# Mutating a nanobody against a Saprospiraceae DUF4783 protein

The starting design is a 122-residue nanobody (VHH) with no reliably predicted position on its target, a DUF4783 domain-containing protein from a Saprospiraceae bacterium. Every structure and binding outcome here comes from computation, and nothing has been measured.

Target, possibly one domain of the protein: MMRILRICVFLFLSQLASGQNINGVFEAIRKVDLVALNVLFDNKMEYCYDNQIEFVDKTIALKALKAFLERNAPKSMTPMHKGNSKGDDSNFAIAIMESTNGKKFRFYIYAETIQGKTLVQELRIDKVN

Starting nanobody: QVQLVESGGGLVQAGASLRLSCAASGSTFDRLVRYMGWYRQAPGKQRELVAAIFVPFGSANYADSVKGRFTISRDRAKNMVYLQMNSLKPEDTAVYYCNFYLRRRREVSESWGQGTQVTVSS

Numbering is sequential along each chain and follows no antibody scheme. Each round mutates the working design, meaning the best nanobody so far, and is compared with it.

## CDR1, CDR2 and the target's aromatic patch

Round 1 tries F54Y in CDR2, and the design ranks worse. The mutation adds a hydroxyl to the ring, but neither version can be placed on the target with confidence, so contacts offer no explanation. The binder keeps Phe54.

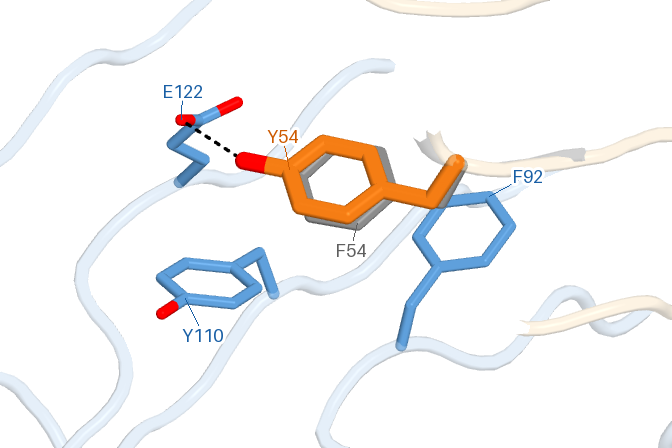
F54Y near target Phe92, Tyr110 and Glu122, with the old binder laid onto the new pose, the old side chain gray, the new one orange and target residues blue. The close-ups each come from a single predicted structure, whose polar contacts are dashed; only those that persist from model to model count as bonds in the text.

Round 2 makes R31F in CDR1, and the modelled interface improves. With Arg31 the binder had no dependable placement, whereas Phe31 rests against target Asn84, Ser85 and Phe92. Replacing a flexible, charged side chain with a rigid ring plausibly suits this uncharged, partly aromatic spot. R31F enters the working design.

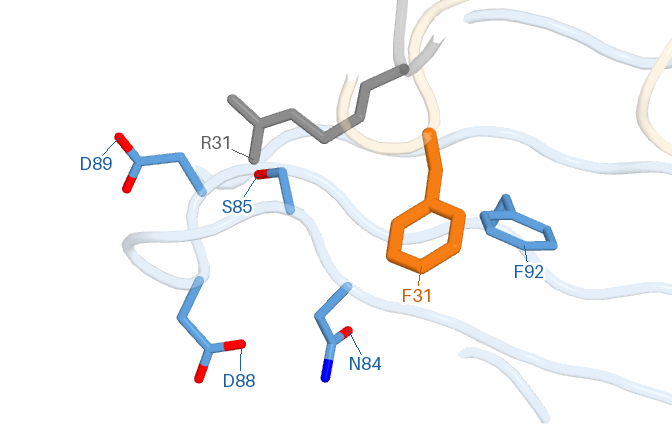
R31F with target Asn84, Ser85, Asp88, Asp89 and Phe92.

In round 3, P56F in CDR2 is expected to help. Binder Pro56 touched only target Tyr108, while Phe56 also reaches Phe92 and Ile94, covering more of a hydrophobic patch on the target's strands.

CDR1 rearranges as well. Binder Leu32 picks up target Phe92 and Tyr110, as binder Phe31 lets go of target Asn84 and Phe92. Binder Arg34 trades a hydrogen bond to target Tyr108 for a salt bridge with Glu46. The gain may therefore extend beyond the new ring, and P56F is carried forward.

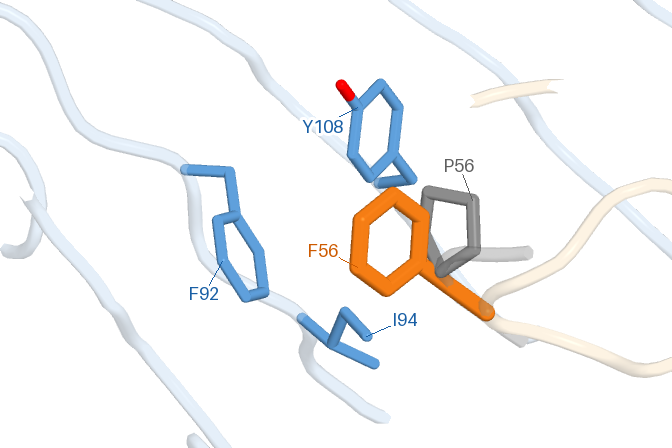
P56F with target Phe92, Ile94 and Tyr108.

## CDR3 and the polar contacts

Round 4 introduces Y101R in CDR3, which ranks better. Binder Tyr101 had no consistent partner, and Arg101 only grazes target Ile53, while binder Arg105 shifts its packing from target Asp88 to Glu112. These small changes hardly explain the result, though added positive charge may suit the site's acidic residues. Arg101 stays.

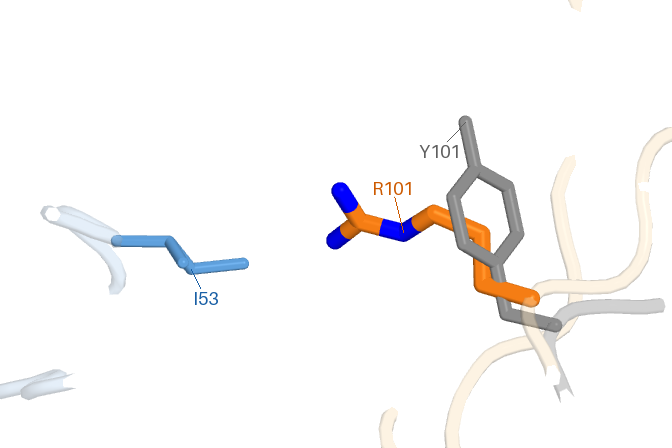
Y101R with target Ile53.

Round 5's mutation, S59G in CDR2, is expected to hurt. Binder Ser59 hydrogen-bonded to target Asp126, whereas glycine has no hydroxyl and merely brushes target Arg124. Binder Phe57 also loses target Arg124, although binder Arg106 gains contact with target Gln121. The missing bond and a looser backbone are both plausible costs, and Ser59 is retained.

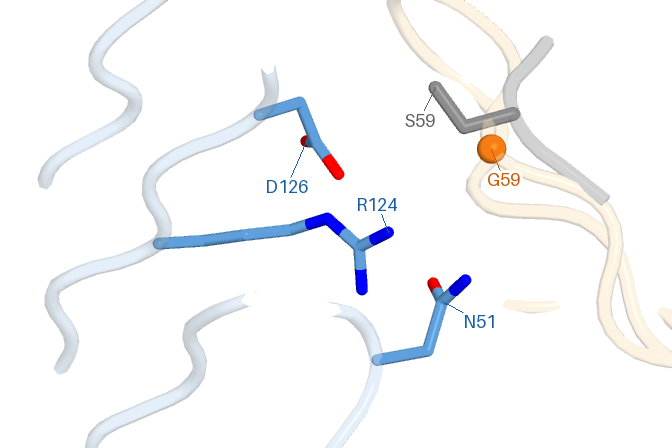
S59G with target Asn51, Arg124 and Asp126.

With Y35S in CDR1, round 6 ranks far worse. Binder Tyr35 lay against target Ile53 and Arg124 and hydrogen-bonded to that arginine. With serine, the nanobody can no longer be placed reliably. Serine still has a hydroxyl, but probably lacks the reach and surface to substitute, so the working design keeps tyrosine.

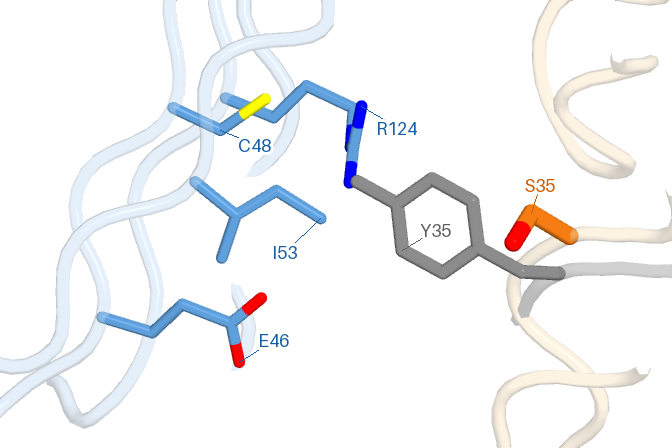
Y35S with target Glu46, Cys48, Ile53 and Arg124.

## Rings on the target's strands

Round 7 combines L32I/F56W/F57Y, and the modelled interface deteriorates sharply. In CDR1, binder Ile32 keeps target Tyr110 but exchanges Phe92 for Ser85. In CDR2, Trp56 gains a hydrogen bond to target Tyr108 and loses Ile94. Binder Tyr57 hydrogen-bonds to target Arg124 and Asp126, but gives up the packing Phe57 had with target Phe107 and Arg124.

The bonds from binder Ser59 to target Asp126 and from the binder Arg105 backbone to target Tyr110 also disappear. The new hydrogen bonds apparently fail to repay these losses, though no single mutation can be blamed. All three are dropped.

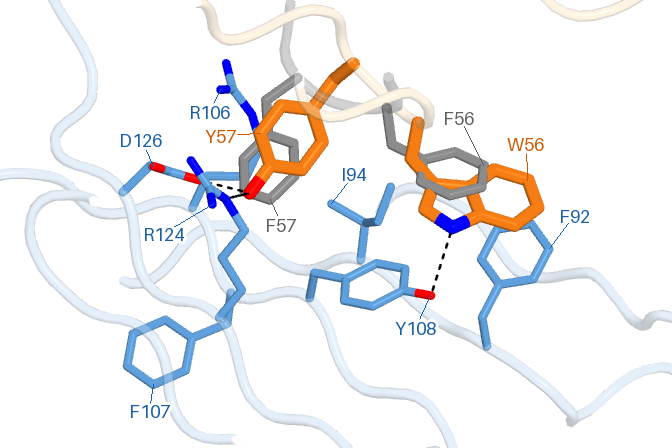
F57Y and F56W with target Phe92, Ile94, Arg106, Phe107, Tyr108, Arg124 and Asp126.

Round 8 tests F57H alone, and it ranks much worse. Binder Phe57 spread across target Ile94, Arg106, Phe107, Tyr108, Arg124 and Asp126, while the histidine variant has no trustworthy placement. A smaller, more polar ring is probably a poor cover for these hydrophobic groups and arginine stems. Phe57 remains.

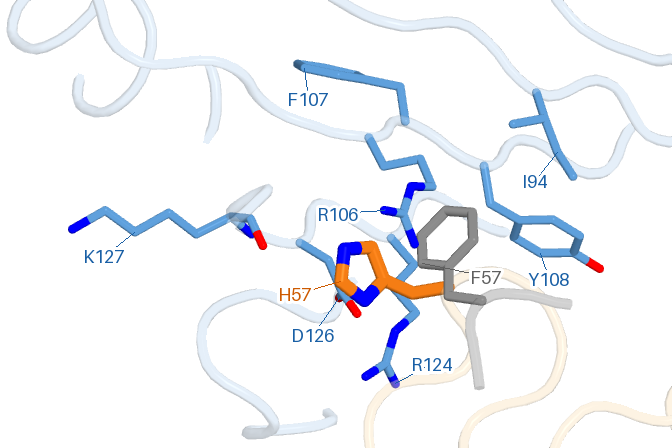
F57H, laid onto the earlier design's pose, with target Ile94, Arg106, Phe107, Tyr108, Arg124, Asp126 and Lys127.

In round 9, F54Q/F56Y/R101P is expected to hurt badly. Beforehand, binder Phe54 leaned on target Tyr108 and Arg124, binder Phe56 covered the hydrophobic patch, and binder Arg101 skimmed target Ile53. Afterwards, the pose is too uncertain to read. The set makes two hydrophobic positions more polar and swaps a CDR3 charge for a backbone-restricting proline. Any of these could be responsible, and none is kept.

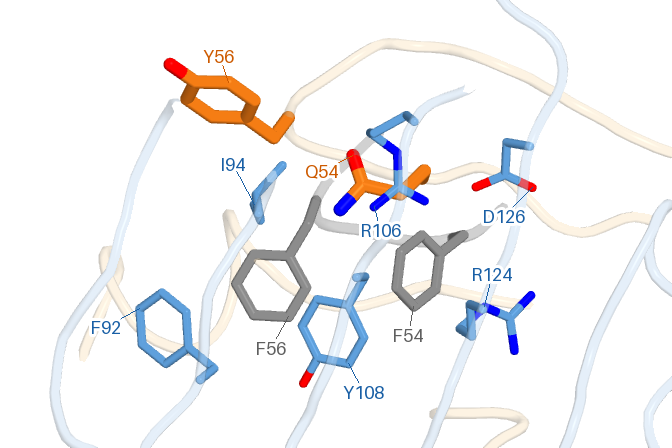
F56Y and F54Q with target Phe92, Ile94, Arg106, Tyr108, Arg124 and Asp126.

Round 10 tries Y35W, and the design ranks far worse. Binder Trp35 still contacts target Ile53 and Arg124, but the hydrogen bond to Arg124 is gone, and binder Arg103 stops packing against target Glu122. Aromatic bulk alone seems insufficient here, so Tyr35 stays.

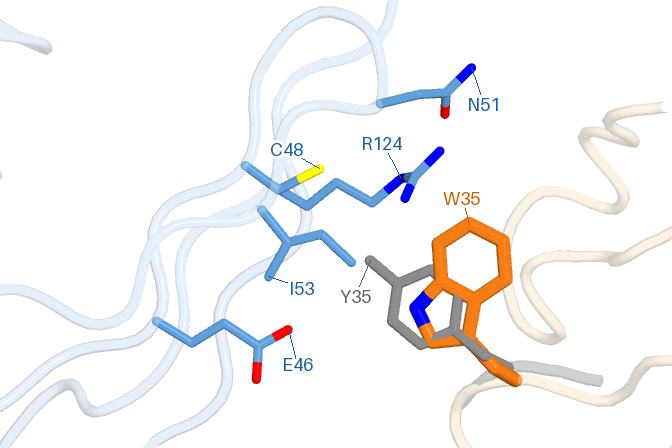
Y35W with target Glu46, Cys48, Asn51, Ile53 and Arg124.

The modelled interface deteriorates greatly with round 11's F56L. Binder Leu56 touches the same target residues as Phe56 did, namely Phe92, Ile94 and Tyr108, but its neighbors slip. Binder Leu32 loses target Phe92, and binder Phe57 loses target Phe107 and Arg124, although binder Arg106 gains target Gln121. Shape at position 56 may help seat the surrounding residues in a way that hydrophobicity alone does not. The mutation is discarded.

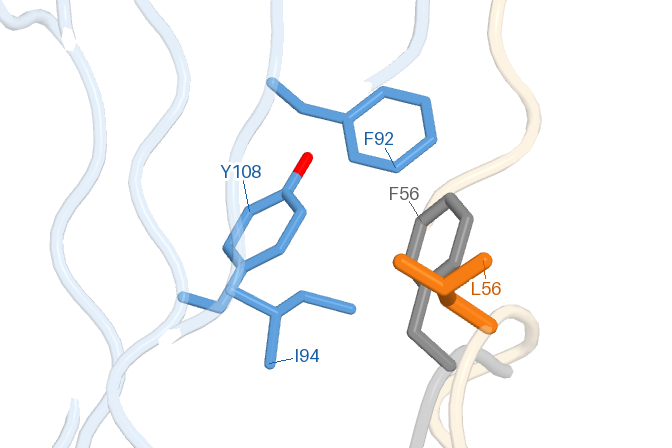
F56L with target Phe92, Ile94 and Tyr108.

## Around the target's Asp88 and Glu112

Round 12 makes R105T in CDR3, which is expected to hurt considerably. Binder Arg105 formed salt bridges with target Asp89 and Glu112, plus a backbone hydrogen bond to Tyr110. Thr105 touches target Glu112 and bonds to it through the backbone, but is short and uncharged, so the lost salt bridges are a likely cost.

Binder Arg34 also gives up its salt bridge with target Glu46 in favor of Tyr108 and Tyr110, and binder Leu32 loses target Phe92. The working design holds on to Arg105.

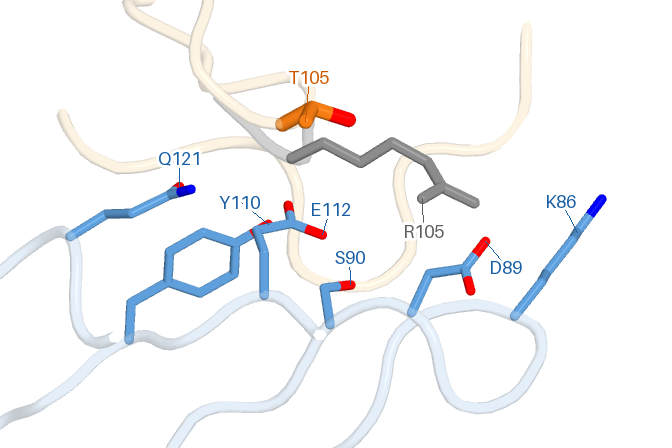
R105T with target Lys86, Asp89, Ser90, Tyr110, Glu112 and Gln121.

Round 13 brings L32F/F56P/E107V, and the modelled interface improves. Binder Phe32 sits against target Asp88, leaving Leu32's former partners, Phe92 and Tyr110. The restored Pro56 touches only target Tyr108, while binder Phe31 now lies against target Asn84, Ser85 and Phe92. Binder Arg34 loses its salt bridge with target Glu46.

Neither Glu107 nor Val107 in the binder's CDR3 makes a lasting contact, though removing a negative charge could suit an acidic site. The credit cannot be divided among the mutations, and all three are carried forward. Compared with round 3, this suggests that the preferred residue at position 56 depends on the rest of the binder.

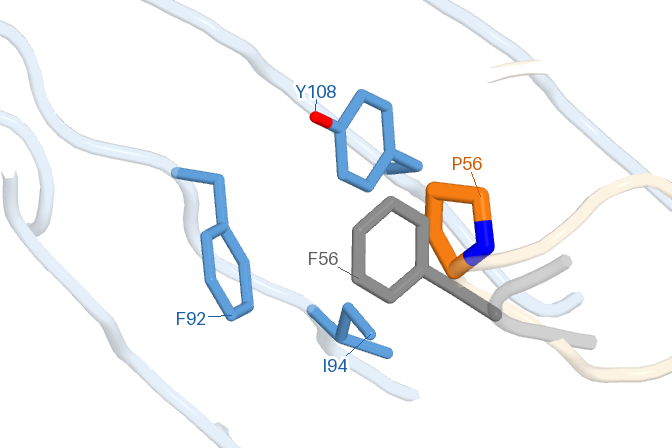
F56P with target Phe92, Ile94 and Tyr108.

## Side chains facing Tyr108, Asp88 and Arg124

In round 14, P56S ranks far worse. Binder Pro56 rested on target Tyr108, and with serine the model finds no convincing pose. Both phenylalanine and proline offer a nonpolar ring, which serine and leucine lack, so that may be what this position needs. Proline may also brace the loop, and it is retained.

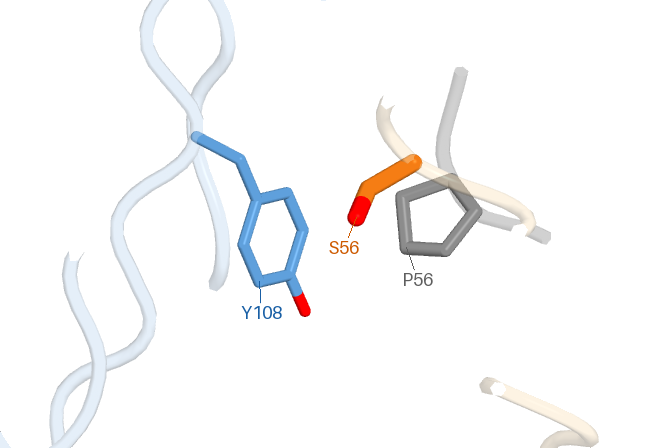
P56S, laid onto the earlier design's pose, with target Tyr108.

R104Y, the CDR3 mutation in round 15, is expected to hurt. The salt bridge from binder Arg104 to target Asp88 becomes a hydrogen bond from Tyr104, and binder Arg105 loses its packing against the same aspartate. A neutral donor seems a poorer match for this carboxylate than a positive charge, so Arg104 stays.

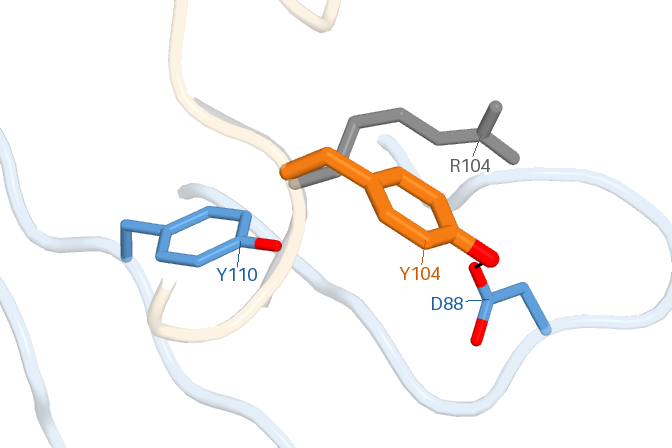
R104Y with target Asp88 and Tyr110.

Round 16 tests Y35F, and the modelled interface deteriorates steeply. Binder Tyr35 contacted target Ile53 and hydrogen-bonded to Arg124, whereas Phe35 makes only glancing contact with Arg124. The rest of CDR1 shifts too. Binder Phe31 loses target Asn84, Ser85 and Phe92, binder Phe32 picks up target Phe92 and Tyr110, and binder Arg34 regains its salt bridge with target Glu46.

Only a hydroxyl has been removed. Together with the serine and tryptophan results, this suggests that position 35 needs a hydroxyl held at the tip of a ring. Tyr35 is kept.

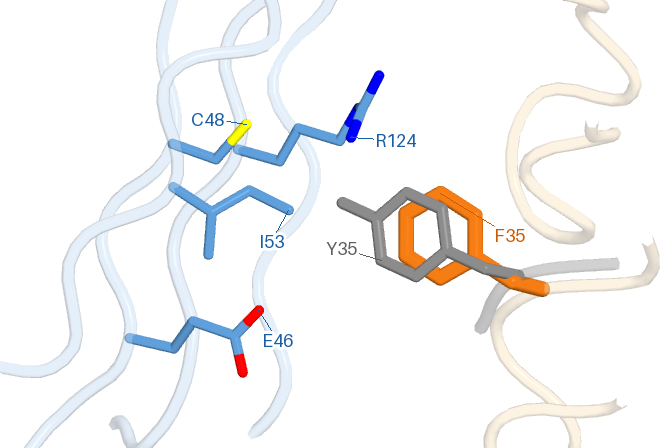
Y35F with target Glu46, Cys48, Ile53 and Arg124.

## The complex and the target's preferences

The best design overall comes from round 13 and differs from the start by R31F/L32F/Y101R/E107V. It ranks far better than the starting nanobody, and its interface is predicted with confidence.

Final nanobody: QVQLVESGGGLVQAGASLRLSCAASGSTFDFFVRYMGWYRQAPGKQRELVAAIFVPFGSANYADSVKGRFTISRDRAKNMVYLQMNSLKPEDTAVYYCNFRLRRRRVVSESWGQGTQVTVSS

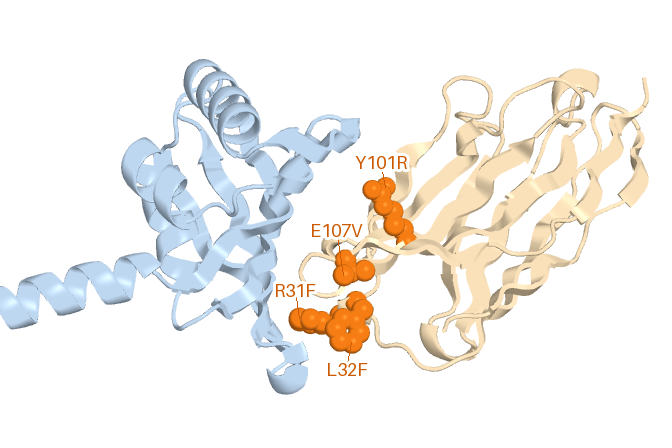
The whole final complex, with the target pale blue, the binder pale orange and side chains that differ from the start as orange spheres.

The predictions favor nonpolar rings over the target's strands. Binder Phe31 covers target Phe92, Tyr110 and the nearby Asn84, Ser85 and Ser90. Binder Phe54, Pro56 and Phe57 gather around target Tyr108, with Phe57 extending to Ile94 and Phe107. Position 56 accepts proline or phenylalanine, depending on the other mutations present.

They also favor well-placed hydroxyls, with binder Tyr35 bonding to target Arg124 and binder Ser59 to target Asp126. For the target's acidic residues, the modelled partners are arginines. Binder Arg104 pairs with target Asp88 and Arg105 with Glu112, both supported by single mutations. In the final model, binder Arg101 and Arg103 also pair with target Glu46, Arg34 and Arg103 with Glu122, and Arg106 with Asp42.

On these predictions, avoid replacing binder Tyr35 even with another aromatic, removing the hydroxyl at 59, putting leucine or serine at 56, making the ring at 57 more polar, or giving up the positive charge at 104 or 105.